# Side-chain review of a minibinder against an Enterobacter hormaechei DUF2806 domain-containing protein

Target sequence: MDKRDAELITTLGTTVWNQHNLPLPIVFSYEDDSIQKIGLNYDSLRHLESIGVITLGNMSYSVQFEKDFGYFIYYGRTIVIKINTSNKNPFLPKKPNSVDIGMVLLTNIGRELIRICGSKPDEDYFYSTLQEFMEENEVFTPLQ

Starting binder, 94 residues: MDFLSDDDLSDDDREIRREAFGELAKDFIEAIEEGDEEDAEEALAALENILSHFSPEEIDEIVERAIARFPETMSDRGRRRILSLAEEAERRNR

Here is the predicted structure of the unmutated complex.
Amino acid sequence: MDKRDAELITTLGTTVWNQHNLPLPIVFSYEDDSIQKIGLNYDSLRHLESIGVITLGNMSYSVQFEKDFGYFIYYGRTIVIKINTSNKNPFLPKKPNSVDIGMVLLTNIGRELIRICGSKPDEDYFYSTLQEFMEENEVFTPLQ
Amino acid sequence: MDFLSDDDLSDDDREIRREAFGELAKDFIEAIEEGDEEDAEEALAALENILSHFSPEEIDEIVERAIARFPETMSDRGRRRILSLAEEAERRNR
């Protein structure tokens, strides 16, 4: 793995949350300003896929929950989400107990590399992602 | 940073946070047992975040419930870390 690849993996690490001890990148769009600001774009994501670190999806991946709530951790910050199953229009399909996490999944190799990459949080990325969660769900964020 | 204040939370929403503490405590214990120190420290910080919303009396109840749920899977190290966290949170939330 060359030095540029290690730097790009570290950049990806800034998008990684923890969910039940599983590292989970949350990238809704490579066109988001917060994503591009940290150094990710279409070309860099395609490169990460080509070297076996991630899988890119055409559609958003999601996480399923057994209950109508879940949580994600971002560098020690806990986001508790009350999954919006009660705000249903009777003329629309029922929303499952799931939360969209965007277009990126880590491979097994990616998970191992992320654990050692030394990445740091980014404030703009965090709040942009929280905004996306709030659009679909009720979010309980601890005060800092 | 504050999208909802504690004053806006219903009793049901507060109970969801209590339940989340129990699930995070399990994650913390699993990380300790797997030797994943980074995950363990992150889970511990997340546990601290949740406790910041509760009174000292509530913290005692939440922590006691969590410890009781997983007695055989909770290591002495993990238990001590959670109890220490609770004591610190109680001092801060007085």

The site centred on target strands carrying Phe69, Tyr71, Ile73, Thr78, Val80 and Phe140, bordered by polar and charged residues. The binder met it with its first two helices and its N-terminal loop. All structures and outcomes here were computed with a structural model, and none was verified by experiment.

Each variant was made from the parent, the best design at that point. Edited residues always belong to the binder.

## 1. Leu9 and Ala31

Taken together, histidine in place of Leu9 and glycine in place of Ala31 appeared to weaken predicted binding greatly. The original residues had only brushed target Phe140 and Asn21, respectively, and the variant could not be placed reliably. Such faint contacts do not explain the loss, though glycine may have destabilized helix 1.

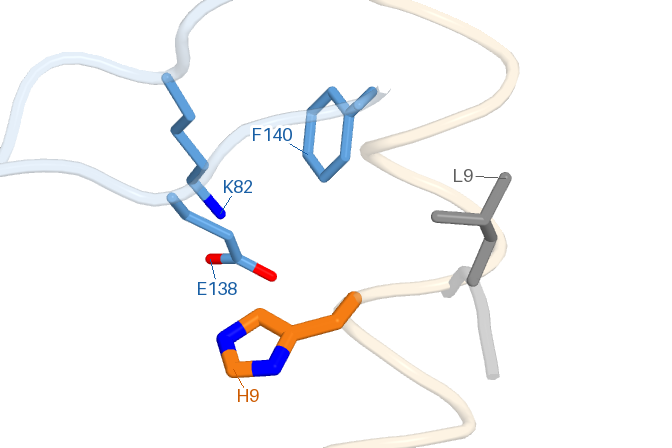
Histidine in place of Leu9, overlaid on the parent's pose near target Lys82, Glu138 and Phe140, with the old side chain gray, the new orange and the target's residues blue. These views use one predicted model apiece and draw its polar contacts as dashes; the text counts only contacts that most of the models share.

## 2. Arg17 and Asp39

The variant with phenylalanine in place of Arg17 and asparagine in place of Asp39 was expected to bind more strongly, and became the parent. Where arginine had hardly reached the target, the ring lay against target Val80, Phe140, Thr141 and Pro142, a largely nonpolar patch that plausibly suited it. Asn39 kept the hydrogen bond to target Asn18 and exchanged a salt bridge with Arg115 for packing and a backbone hydrogen bond at Asn21. The edits' contributions were not separated.

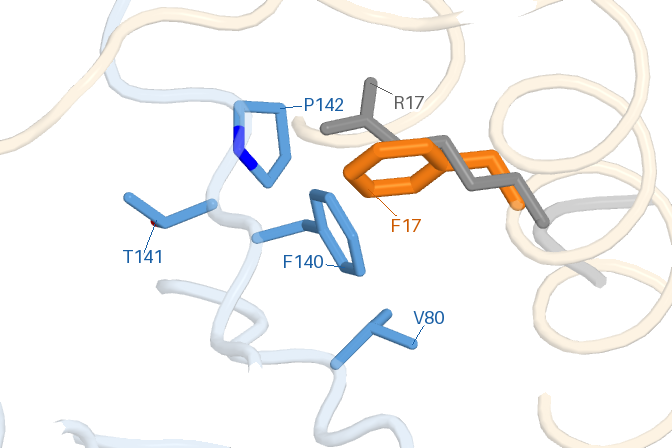
Phenylalanine in place of Arg17, with target Val80, Phe140, Thr141 and Pro142.

## 3. Phe17 and Asn49

Introducing tryptophan in place of Phe17 and histidine in place of Asn49 left predicted affinity about the same. Tryptophan covered the same patch and also reached target Thr78. Histidine added packing against target Arg77 and Thr78 but lost a hydrogen bond to the Pro142 backbone. The larger rings brought no net benefit, and the parent was kept.

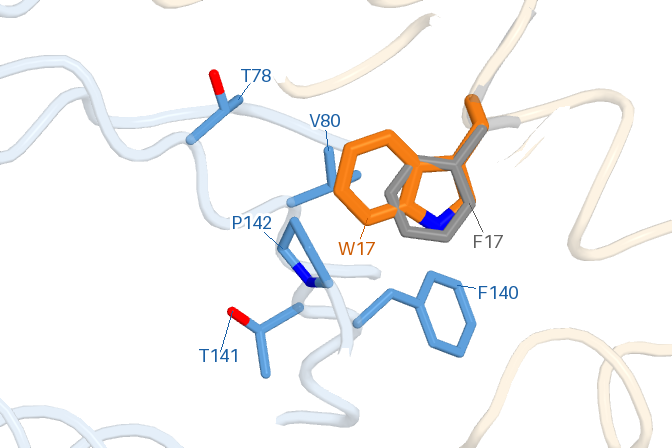
Tryptophan in place of Phe17, with target Thr78, Val80, Phe140 and Pro142.

## 4. His53

According to the model, leucine in place of His53 greatly increased binding, and it was carried forward. Histidine had rested on target Pro142 and hydrogen-bonded to its backbone, whereas leucine kept only the packing. A nonpolar, helix-favoring side chain probably suited the proline ring better. Contact with target Thr141 also passed from binder Phe17 to Phe3.

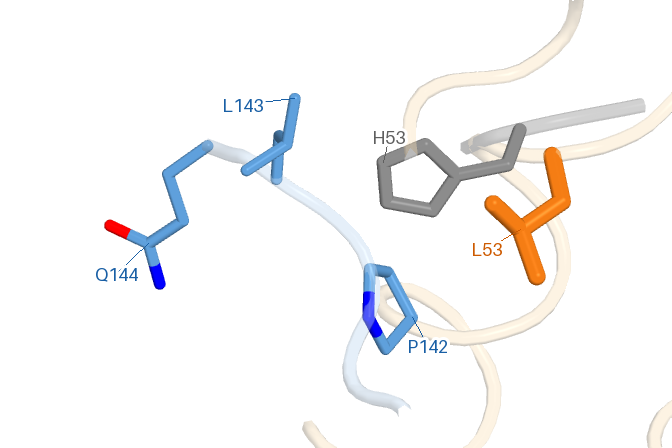
Leucine in place of His53, with target Pro142, Leu143 and Gln144.

## 5. Phe3 and Ala46

As a pair, tyrosine in place of Phe3 and leucine in place of Ala46 appeared to disfavor modelled binding strongly. No dependable complex emerged. Phe3 had lain against target Tyr127, Leu130 and Thr141, while Ala46 had touched target Ile73, its backbone hydrogen-bonded to Gly76 and Thr78. Leucine may have been too bulky for so close an approach, although the tyrosine hydroxyl could also have interfered.

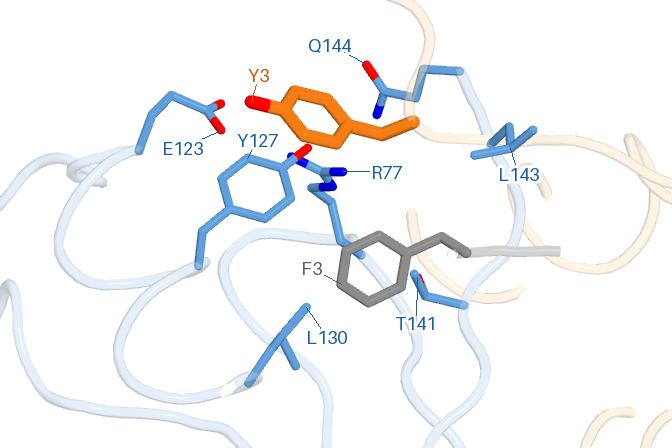
Tyrosine in place of Phe3, overlaid on the parent's pose near target Tyr127, Leu130 and Thr141.

## 6. Asp27 and Ala31

The variant with serine in place of Asp27 and threonine in place of Ala31 was predicted to bind far more weakly than the parent. Aspartate had hydrogen-bonded to target His20 and Tyr71, but the shorter serine merely grazed Asn21. Threonine gained a hydrogen bond to target Asn21, while binder Asn39 lost its hold on that residue and binder Glu23 left Tyr71. Disruption of this polar network was the likely cost.

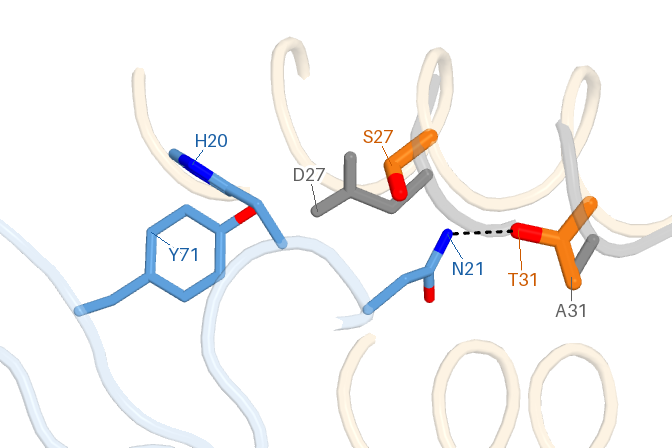
Serine in place of Asp27 and threonine in place of Ala31, with target His20, Asn21 and Tyr71.

## 7. Leu24 and Glu42

Introducing tryptophan in place of Leu24 and tyrosine in place of Glu42 sharply decreased computed affinity. The variant's position on the target became uncertain. Leu24 had sat against target Tyr71 and Ile73, and Glu42 had hydrogen-bonded to target Asn18 and the backbone of Tyr75 and Gly76. Either ring could have crowded the interface, and tyrosine probably could not reproduce the carboxylate's bonds.

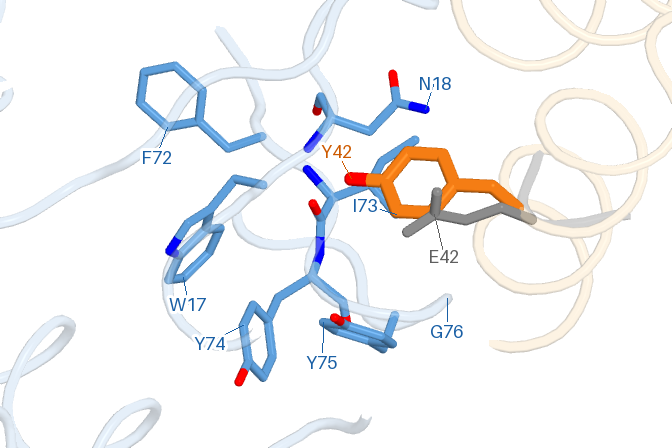
Tyrosine in place of Glu42, overlaid on the parent's pose near target Asn18, Ile73, Tyr75 and Gly76.

## 8. Asp36 and Ala45

In the model, glutamate in place of Asp36 and glycine in place of Ala45 decreased binding. The salt bridge from position 36 to target Arg115 faded to a marginal contact, while position 45 skimmed target Gly76 as before. The lost bridge may have mattered, or glycine may have loosened helix 2.

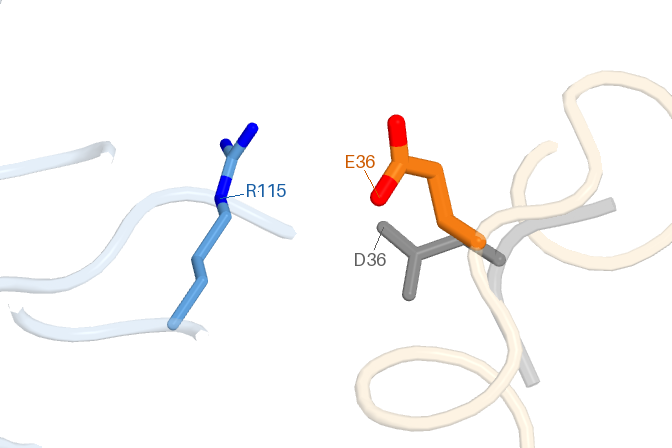
Glutamate in place of Asp36, with target Arg115.

## 9. Asp2

Taken on its own, glutamine in place of Asp2 appeared neutral for predicted binding. Aspartate had made no lasting contact, and glutamine only brushed target Met134 and Val139, consistent with a peripheral loop position. The edit was not kept.

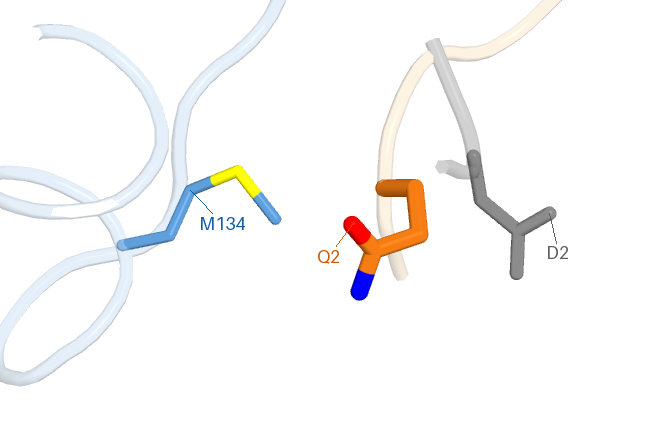
Glutamine in place of Asp2, with target Met134.

## 10. Phe17

The variant with glutamate in place of Phe17 was expected to bind much more weakly than the parent. Glutamate still met target Val80 but lost Phe140 and Pro142, and new contacts from binder Ala20 and Glu23 did not compensate. This single edit suggested that the patch needed hydrophobic cover and offered a carboxylate little in return for shedding water.

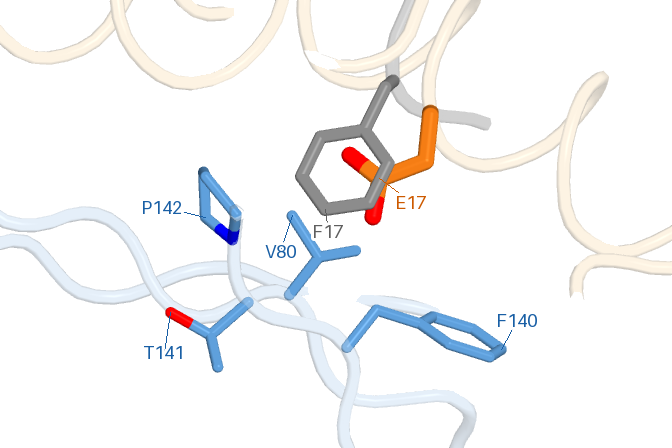
Glutamate in place of Phe17, with target Val80, Phe140, Thr141 and Pro142.

## 11. Asn49

Introducing histidine in place of Asn49 left predicted affinity essentially unchanged. Like asparagine, it touched target Pro142 and hydrogen-bonded to the Thr78 backbone. It added packing against target Arg77 and Thr78 and a bond to the Pro142 backbone, yet these gave no evident advantage, and the parent stood.

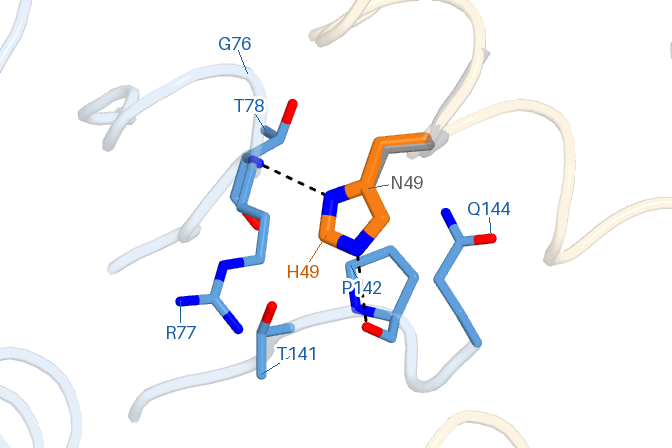
Histidine in place of Asn49, with target Arg77, Thr78 and Pro142.

## 12. Ala20 and Asn49

According to the model, valine in place of Ala20 with histidine in place of Asn49 increased binding, and both entered the parent. Alanine had scarcely reached target Tyr71, whereas valine nestled among Phe69, Tyr71 and Val80. Histidine repeated its contacts from variant 11 and added target Gln144. Since histidine alone had been neutral, better hydrophobic filling by valine probably made the difference, though it may have depended on the histidine.

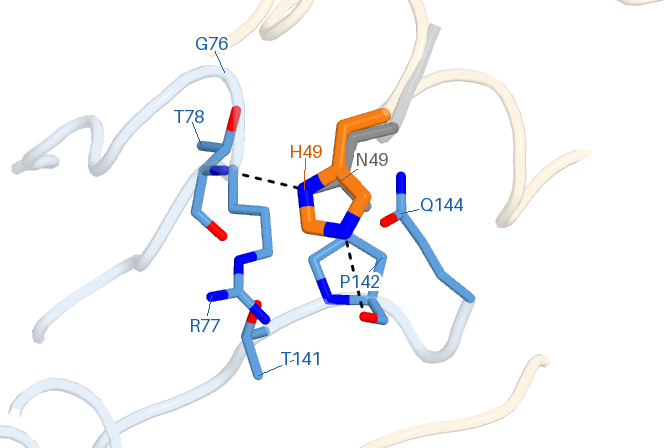
Histidine in place of Asn49, with target Arg77, Thr78, Pro142 and Gln144.

## 13. Glu23 and Ala45

Together, glutamine in place of Glu23 and glycine in place of Ala45 appeared to disfavor predicted binding. Both positions made only glancing contacts before and after, but binder Glu42 lost its hydrogen bond to target Asn18. The glycine shared with variant 8 pointed to a less stable helix 2, although it was never tested alone.

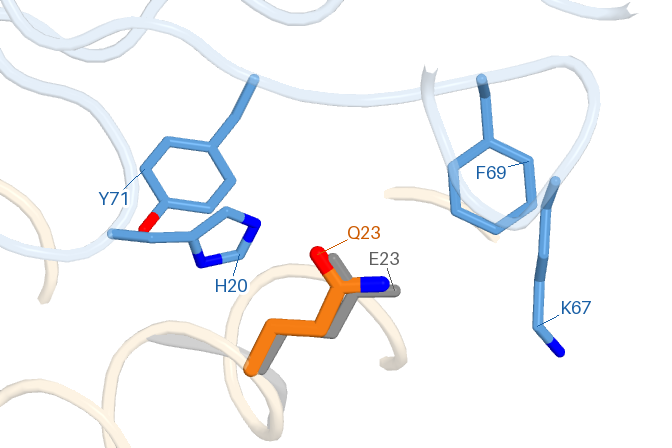
Glutamine in place of Glu23, with target His20, Lys67, Phe69 and Tyr71.

## 14. Asp2

The variant with glutamine in place of Asp2 was expected to bind on par with the updated parent. A faint contact with target Met134 gave way to one with Thr141, again suggesting little role for this side chain. Aspartate stayed.

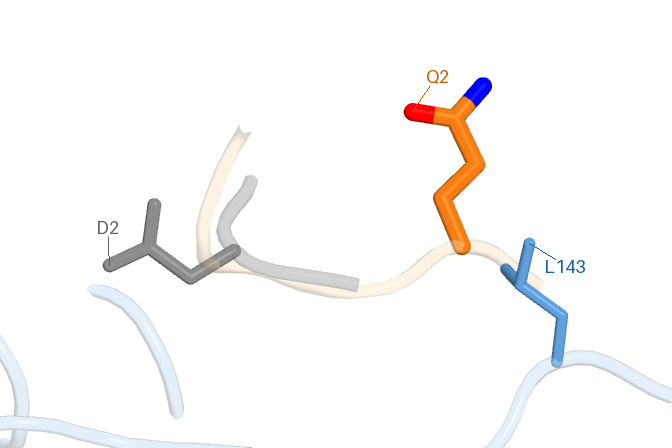
Glutamine in place of Asp2, with the parent overlaid on the variant's pose near target Leu143.

## 15. Ser5 and Leu24

Introducing threonine in place of Ser5 and valine in place of Leu24 left computed affinity about level, and neither was adopted. Position 5 still only grazed target Leu143. Valine preserved leucine's packing against target Tyr71 and Ile73, so a smaller aliphatic group seemed sufficient.

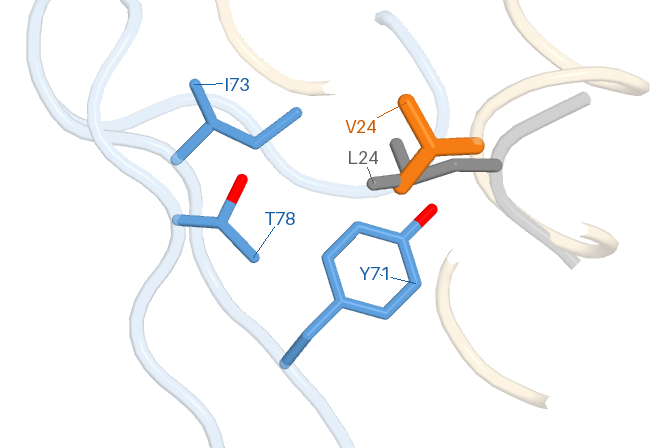
Valine in place of Leu24, with target Tyr71, Ile73 and Thr78.

## 16. Leu24 and Asp36

In the model, valine in place of Leu24 and glutamate in place of Asp36 left binding essentially unaffected, so the parent remained. Valine again met target Tyr71 and Ile73, and this time glutamate held the salt bridge to target Arg115. That tolerance made glycine the likelier cause of the loss in variant 8.

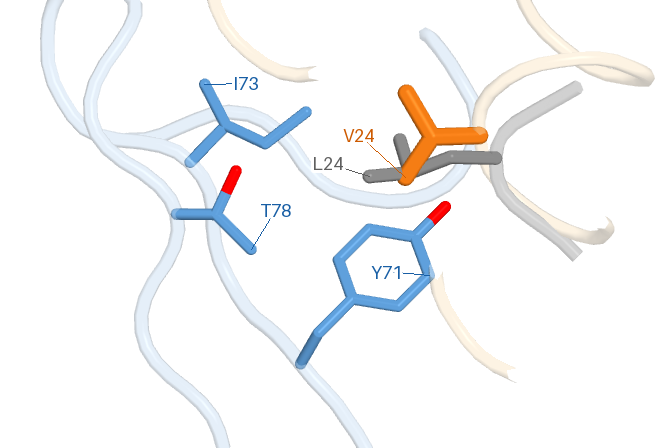
Valine in place of Leu24, beside target Tyr71, Ile73 and Thr78.

## 17. Asp13 and Glu19

Taken together, lysine in place of Asp13 and aspartate in place of Glu19 appeared neutral for predicted binding, and were not kept. Lysine stayed against target Phe140 but gave up both the salt bridge to Lys82 and the like-charge approach to Glu138, changes that may have cancelled. Asp19 retained the salt bridge to target Lys67 and the contact with Phe69.

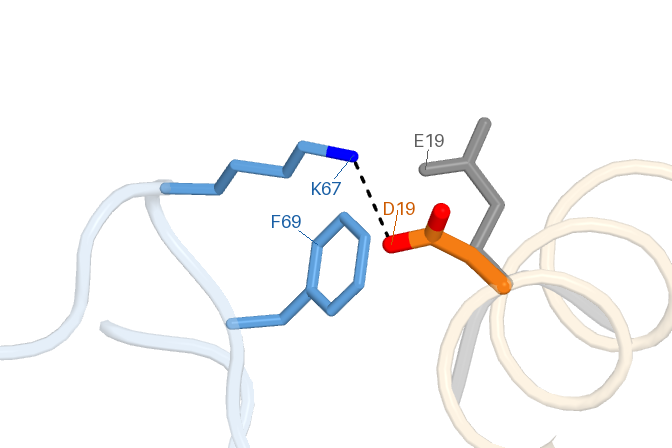
Aspartate in place of Glu19, with target Lys67 and Phe69.

## The final design and what the target favors

The best design was variant 12, which carried Phe17, Val20, Asn39, His49 and Leu53. It was predicted to bind far better than the starting binder, with a confidently modelled interface.

Final binder: MDFLSDDDLSDDDREIFREVFGELAKDFIEAIEEGDEENAEEALAALEHILSLFSPEEIDEIVERAIARFPETMSDRGRRRILSLAEEAERRNR

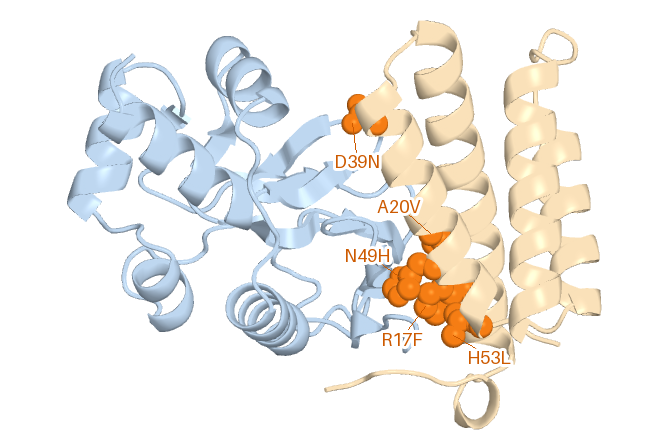
The final complex, with the target pale blue, the binder pale orange and the side chains that differ from the start as orange spheres.

The predictions favored hydrophobic cover for the target's strands and Pro142. On the binder, that meant an aromatic ring at position 17 over target Val80, Phe140 and Pro142, leucine at 53 against Pro142, and leucine or valine at 24 against Tyr71 and Ile73. Valine at 20, facing target Phe69, Tyr71 and Val80, was favored together with histidine at 49.

They also favored preserving the polar contacts of binder Asp27, Asn39 and Glu42 around target Asn18, His20 and Asn21, along with Phe3 and a small residue at 46, although this evidence came from paired edits. Binder positions 2, 5, 13, 19 and 36 tolerated the replacements tried.

The clearest thing to avoid was a carboxylate at position 17. Paired edits also argued against glycine at helical positions 31 and 45, serine at 27, and added bulk at 24, 42 or 46.